Student: The target is a subunit of the trafficking protein particle complex, and the binder is a 65-residue minibinder.

Target: MAVCVSVIGKENSPLYVWVGSGREELHLHYLAHTGLDVIQEKITSVTKTPGDTRDLYLGLLYATEEYKVFGYTTNTRIKFVIITDAANTTLRDNEIRMMFRRLHSLYTNVVCNPFYIPGHQISSREFDKGVAALVAGN

Starting binder: NLPGESRGEREEREKRHYLRVAVRVLVNLLKFGQHREYRRLLEMLRQKFPRDYAEVKRRAERLAN

Folding the sequences together gives this model.
């Protein structure tokens, strides 16, 4: 089960942060922001090749004894971070990858709303419901 | 761990890094108008790092201004 979901704008704007009930929110913000640093390093180290189908999913960015931190970036430099318990054995890599694809779809629906101001906090009931379903394993 | 670093030196370096990231998180919250979340995280910081809280708060507010 995921314990943190974060959406970060291209200017590092904090568009959305969900933290699981009973979790240390400050610590998870720290881990997500450190994950953002790793994402930036990965993005700058990748050479673009014509016809490259580079996967938007960055995989495991890093882990601690308690958590695994996964990353994903869009072609528009929006970044996603998902954090899971390190002991979780039910979320395999393919499932994490699919969680990011669902999150990307939810984000796309938000930015397709003409009243949404890009770079502002995501405030959408549909997005909240989508994240809740995603972290619950639905 | 850095070569030649004592345990106390490692702990202090790790705390400085943590607090540096905390300032960056707080600055972003202020810059983007998320004042409720700013206050919530700042209170958590006060509980965890009571001796460093005031400096972190002052730096975040200065950098966001």
């Amino acid at each position: 089960m995921a314990v943190c979901v974060s959406v970060i704008g291209k200017e590092n704007s904090p568009l959305y942060v969900w933290v699981g009930s009973g979790r240390e929110e400050l610590h998870l913000h720290y881990l997500a922001h450190t994950g953002l640093d790793v994402i930036q390093e990965k993005i700058t180290s990748v050479t673009k090749t014509p016809g490259d189908t580079r996967d938007l999913y960055l995989g495991l960015l890093y882990a601690t004894e308690e958590y695994k931190v996964f990353g994903y970036t869009t072609n528009t430099r929006i970044k996603f971070v998902i954090i899971t318990d390190a002991a979780n054995t039910t979320l395999r890599d393919n499932e994490i990858r699919m969680m990011f694809r669902r999150l990307h779809s939810l984000y796309t629906n938000v930015v397709c709303n003409p009243f949404y101001i890009p770079g502002h906090q995501i405030s959408s009931r549909e997005f909240d419901k989508g994240v809740a379903a995603l972290v619950a394993g639905n | 761990n850095l070569p030649g670093e004592s345990r106390g030196e490692r702990e202090e370096r790790e705390k400085r890094h943590y607090l540096r990231v905390a300032v960056r998180v707080l600055v972003n919250l202020l810059k983007f108008g998320q004042h409720r979340e700013y206050r919530r995280l700042l209170e958590m910081l006060r509980q965890k790092f009571p001796r460093d809280y005031a400096e972190v708060k002052r730096r975040a507010e200065r950098l966001a201004n």

What is the site like?

Tutor: It combines a helical surface, including target E25, L26, H29, Y30, H33 and D37, with loops carrying target E11 to P14, E24 and Q121. All structures and outcomes here are predictions, with no affinity measurements behind them.

Student: With the start as our incumbent, the best design so far, what does K48L do?

Tutor: It is predicted to bind more weakly. Binder K48, on helix 2, only grazes target E24, and the leucine design cannot be placed reliably. A polar side chain may suit this acidic neighborhood better.

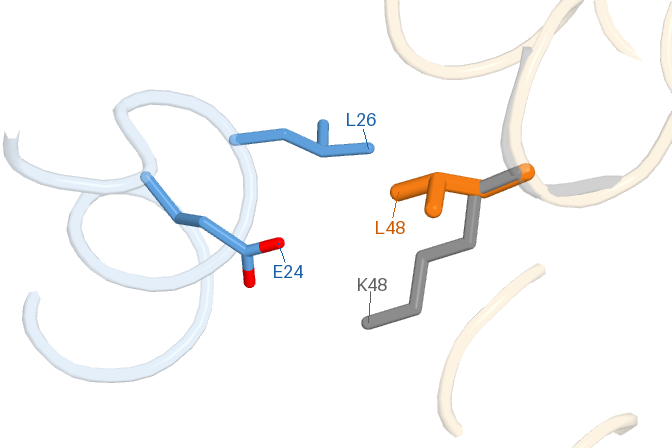
K48L near target E24 and L26, with the old side chain gray, the new one orange and target residues blue. In every panel, a dashed line is a polar contact in that particular model; a bond that most other predictions lack is treated as absent in the text.

Student: What about F32W?

Tutor: The modelled interface deteriorates. Binder F32, on helix 1, rests against target S13 and P14. Tryptophan yields no dependable pose, so its larger ring may be hard to accommodate in this particular design.

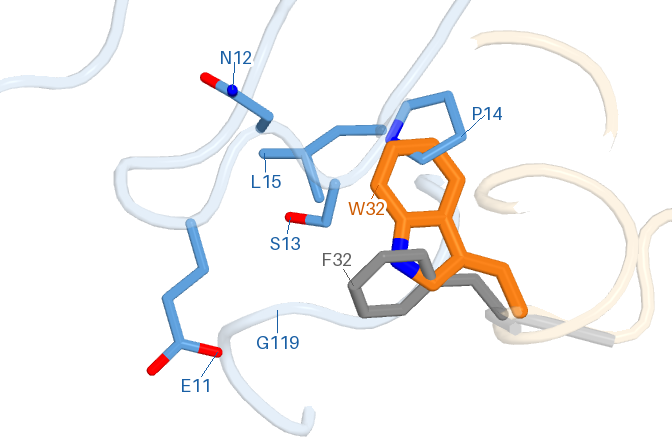
F32W overlaid on the incumbent's pose, beside target E11 to L15.

Student: And F32I?

Tutor: This replacement is also predicted to be deleterious. No trustworthy pose emerges; perhaps branched isoleucine cannot reproduce the flat face that phenylalanine offers target S13 and P14.

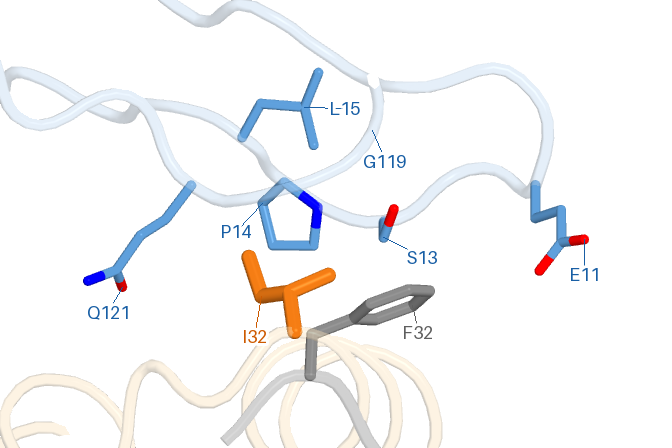
F32I with target S13, P14 and Q121.

Student: How does L29F fare?

Tutor: It is predicted to bind far more tightly and becomes the incumbent. On helix 1, binder L29 scarcely reaches target P14, whereas F29 packs against both P14 and H29 of the target. The ring probably fills space between the target's loop and helix.

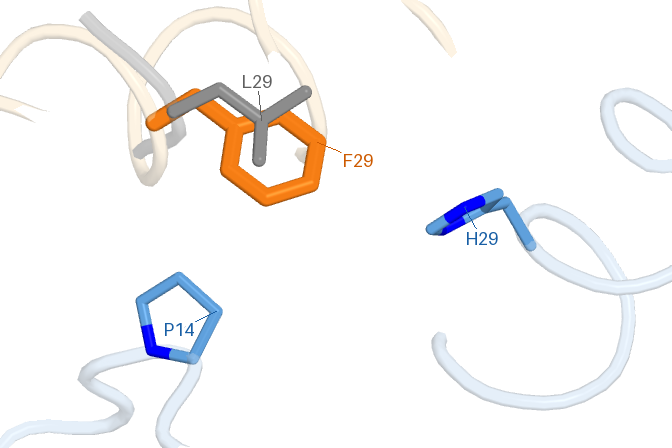
L29F with target P14 and H29.

Student: Keeping that, what happens with V21F?

Tutor: The modelled interface deteriorates sharply. Binder V21, on helix 1, sits against target Y30 and H33, and with phenylalanine the binder has no reliable placement. A spot that already fits valine may lack room for a ring.

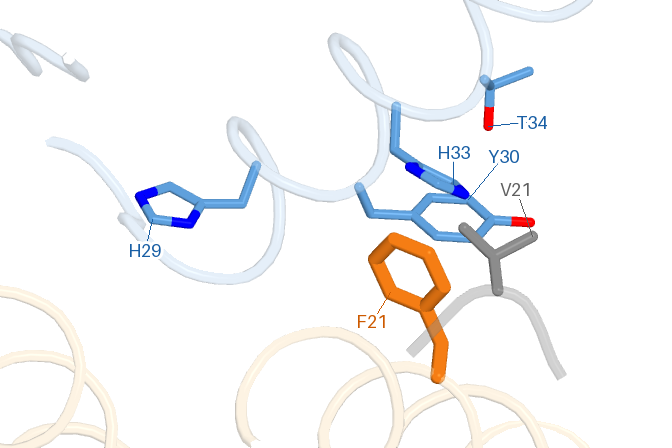
V21F among target H29, Y30, H33 and T34.

Student: What does Y18M do?

Tutor: Predicted binding is much weaker. Binder Y18, on helix 1, lies against target L26, H27 and Y30 and hydrogen-bonds to the H27 backbone. Methionine keeps only the packing with target H27 and Y30. Binder F29 also loses target H29, and binder Q34 its hydrogen bond to target Q121, suggesting that tyrosine helps seat the whole helix.

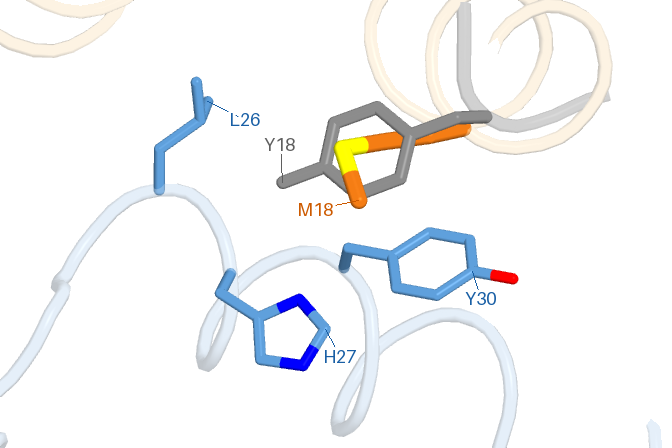
Y18M beside target L26, H27 and Y30.

Student: And Q34D?

Tutor: It is predicted to be strongly deleterious. Q34, in the binder's loop, hydrogen-bonds to target Q121 and the backbone of target P14. The aspartate design has no convincing pose, plausibly because this shorter, charged side chain cannot donate a hydrogen bond.

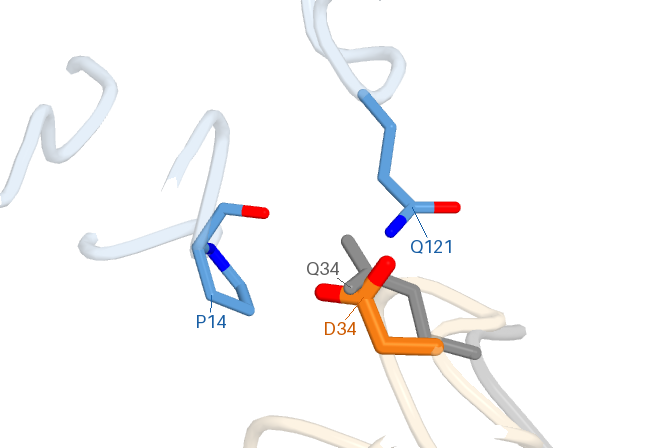
Q34D overlaid on the incumbent's pose, near target P14 and Q121.

Student: How about N28L?

Tutor: It is predicted to be neutral, so the incumbent stays. Binder N28, on helix 1, hydrogen-bonds to the backbone of target N12; leucine instead packs against target N12 and P14. Meanwhile binder V21 and R24 lose their packing with target H33, and binder F32 with target E11. Gains and losses seem to cancel.

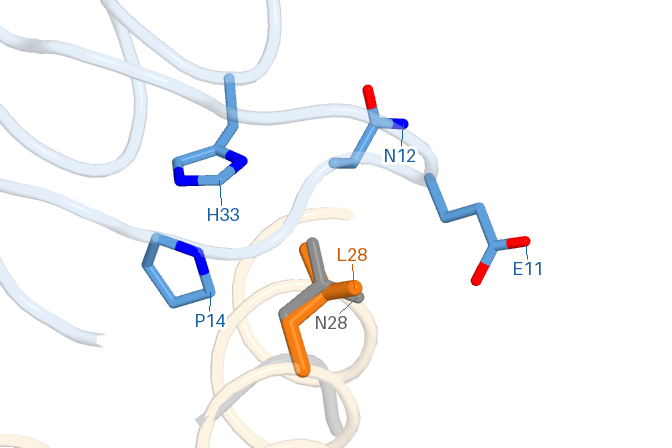
N28L with target E11, N12, P14 and H33.

Student: What comes of R24T+N28Q+R40H?

Tutor: This design is predicted to bind far more weakly. In the incumbent, binder R24 touches target H33 and forms a salt bridge with target D37, binder N28 bonds to target N12, and binder R40, on helix 2, pairs with target E25. The new pose is uncertain. Removing positive partners for those acids is a plausible cause, but no single replacement can be blamed.

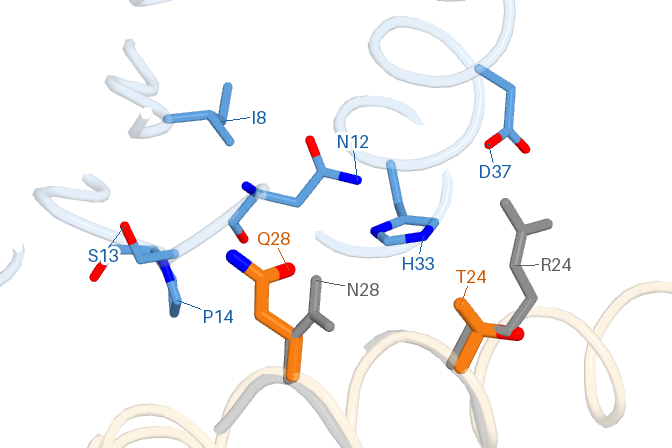
R24T and N28Q overlaid on the incumbent's pose, near target N12, P14, H33 and D37.

Student: And V25N?

Tutor: The modelled interface deteriorates greatly. Binder V25, on helix 1, leans on target H33, while asparagine leaves the binder without a dependable position. Burying an amide without hydrogen-bond partners is costly, which may be the trouble.

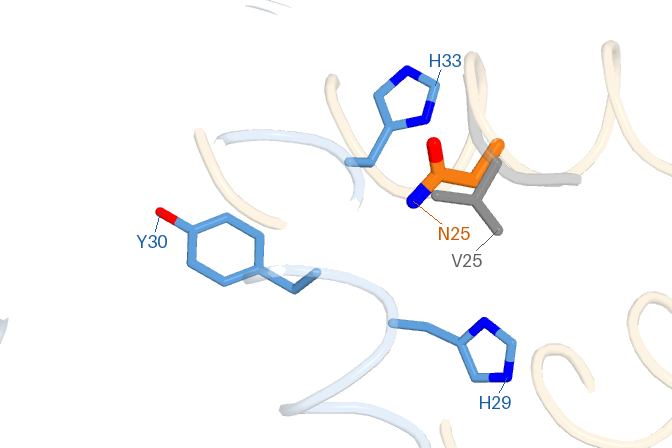
V25N overlaid on the incumbent's pose, with target H29, Y30 and H33.

Student: What about N28L+E37A+L45V?

Tutor: The modelled interface improves, and all three pass into the new incumbent. Binder L28 packs against target N12 in place of the backbone hydrogen bond. On helix 2, A37 gives up the glutamate's hydrogen bond to target Q121 and makes no lasting contact, while V45 touches target L26 as leucine does. Binder Y18 gains a hydrogen bond to target H27. Binder E37 lies near target E25 in the starting design, so relief of charge repulsion may contribute, though E37A is not isolated here.

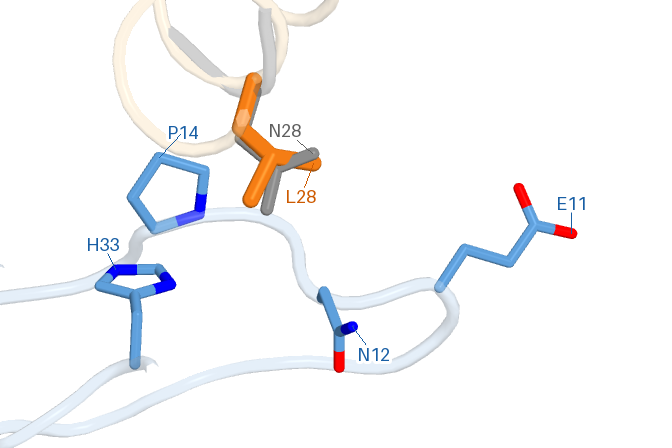
N28L, from the combined design, with target E11, N12, P14 and H33.

Student: From there, what does A22I do?

Tutor: It is predicted to be beneficial and is carried forward. Binder A22, on helix 1, has no stable contact with the target, but isoleucine reaches target L26 and Y30, apparently filling a hydrophobic gap. The neighbors adjust: binder F49 gains target L26, binder Y18 loses it, and binder H17 leaves target Y30.

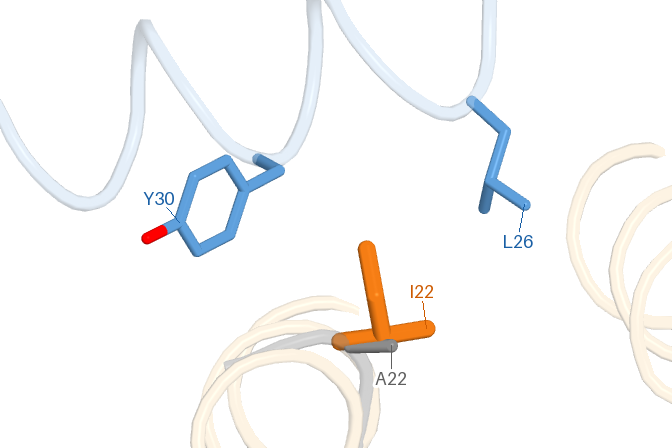
A22I with target L26 and Y30.

Student: How does K48H compare?

Tutor: Predicted binding is about the same, and lysine stays. In this incumbent, binder K48 forms a salt bridge with target E24 and lies against target L26. Histidine keeps only the packing, and binder V45 loses target L26. The salt bridge thus appears dispensable.

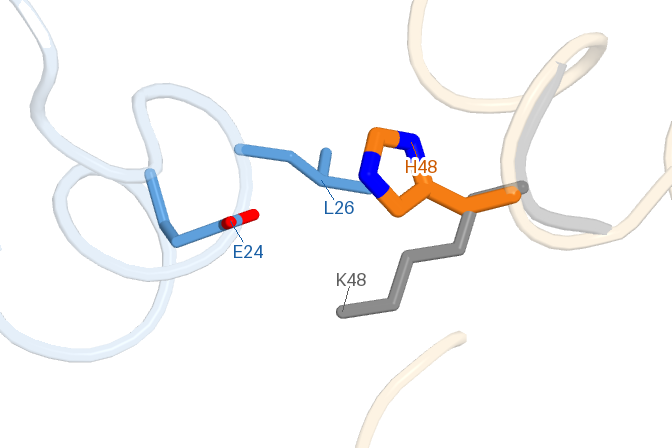
K48H beside target E24 and L26.

Student: And Q34S+R40K+F49L?

Tutor: That design is predicted to bind more weakly. Binder S34 still hydrogen-bonds to target Q121, but loses the packing there and the bond to target P14. Binder K40 preserves the salt bridge with target E25. At binder loop position 49, leucine only brushes target L26, where phenylalanine packs. Binder H17 regains target Y30, and binder R24 loses target H33. The smaller side chains at 34 and 49 are likely causes, but the effects cannot be separated.

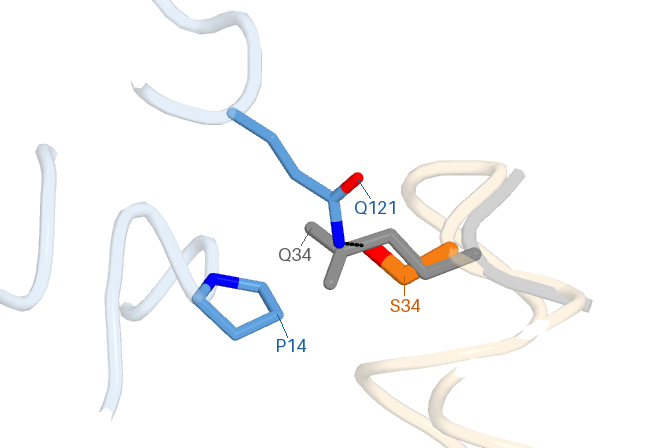
Q34S with target P14 and Q121.

Student: What does V45L do?

Tutor: It is predicted to be neutral, and valine remains. Binder V45 rests on target L26, which leucine merely skims, while binder Q34 gains packing with target P14. Either aliphatic residue seems acceptable.

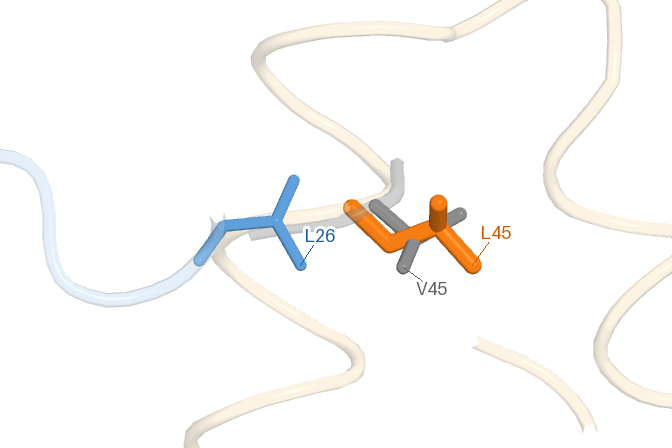
V45L beside target L26.

Student: How about M44Q?

Tutor: The modelled interface is no better or worse, so methionine stays. Binder M44, on helix 2, packs against target E25 and L26. Glutamine still touches that leucine, and hydrogen-bonds to its backbone and to target E25. These bonds may just repay the cost of taking an amide out of water.

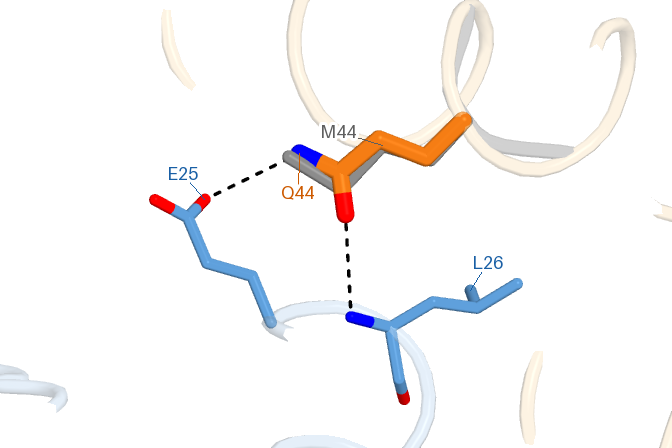
M44Q with target E25 and L26.

Student: And F32E?

Tutor: It is predicted to bind much more weakly. Binder F32 now covers target E11, S13 and P14, whereas glutamate retains only S13. Lost ring packing is a likely reason, perhaps compounded by negative charge near target E11.

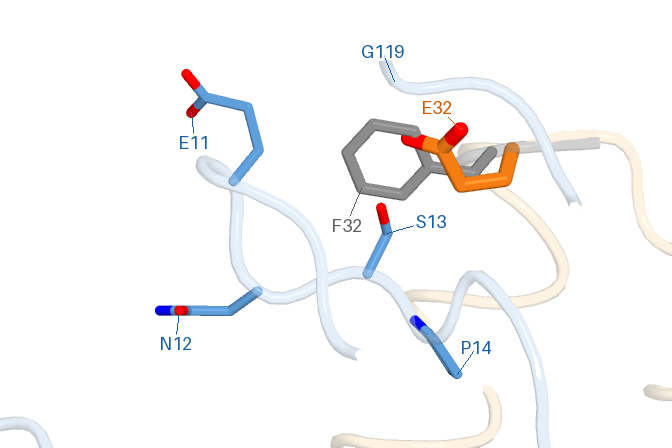
F32E beside target E11 to P14 and G119.

Student: What happens with L28N+F32W+M44Q?

Tutor: The combination is predicted to be neutral and is not kept. Binder N28 makes only glancing contact with target N12, P14 and H33, losing leucine's packing. Binder W32 covers target E11, S13 and P14 like phenylalanine, binder Q44 again bonds to target E25 and L26, and binder V25 gains target H29. Tryptophan therefore seems tolerable here, unlike in the starting design; the contacts do not show why.

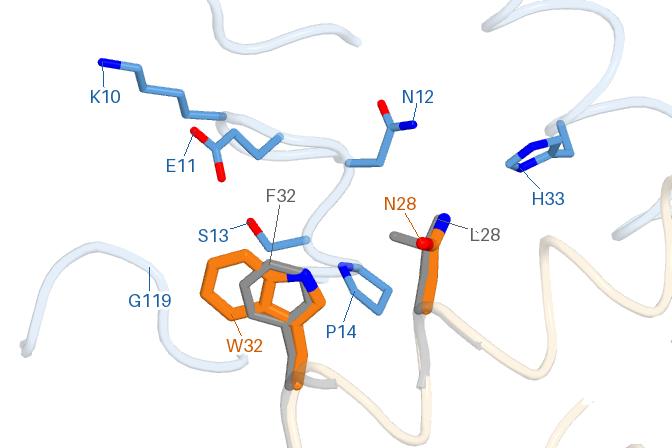
L28N and F32W with target E11 to P14 and H33.

Student: Which design comes out best overall?

Tutor: The one carrying A22I+N28L+L29F+E37A+L45V. It is predicted to bind far more tightly than the start, with a confidently modelled interface.

Final binder: NLPGESRGEREEREKRHYLRVIVRVLVLFLKFGQHRAYRRLLEMVRQKFPRDYAEVKRRAERLAN

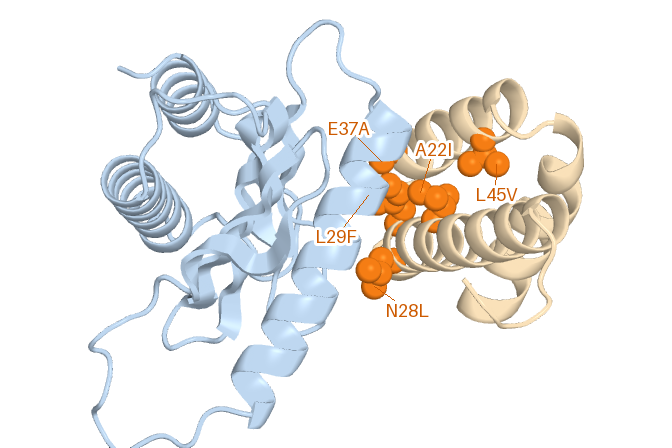
The final complex, with the target pale blue, the binder pale orange and side chains that differ from the start as orange spheres.

Student: So what does this target want from a binder?

Tutor: The predictions favor aromatic rings along binder helix 1: Y18 against target H27 and Y30, F29 between target P14 and H29, and F32 over the target loop from E11 to P14. They favor compact valines at binder 21 and 25, facing target H33, and isoleucine at 22, which joins binder L41, M44, V45 and F49 around target L26.

Among polar contacts, they favor binder Q34 bonding to target P14 and Q121, and probably positive residues at binder 24 and 40, opposite target D37 and E25. Binder positions 28, 44, 45 and 48 allow some variation.

In the binder, the predictions argue against a bulky ring at 21, asparagine at 25, acids at 32 or 34, leucine at 48, and giving up the rings at 18 or 32.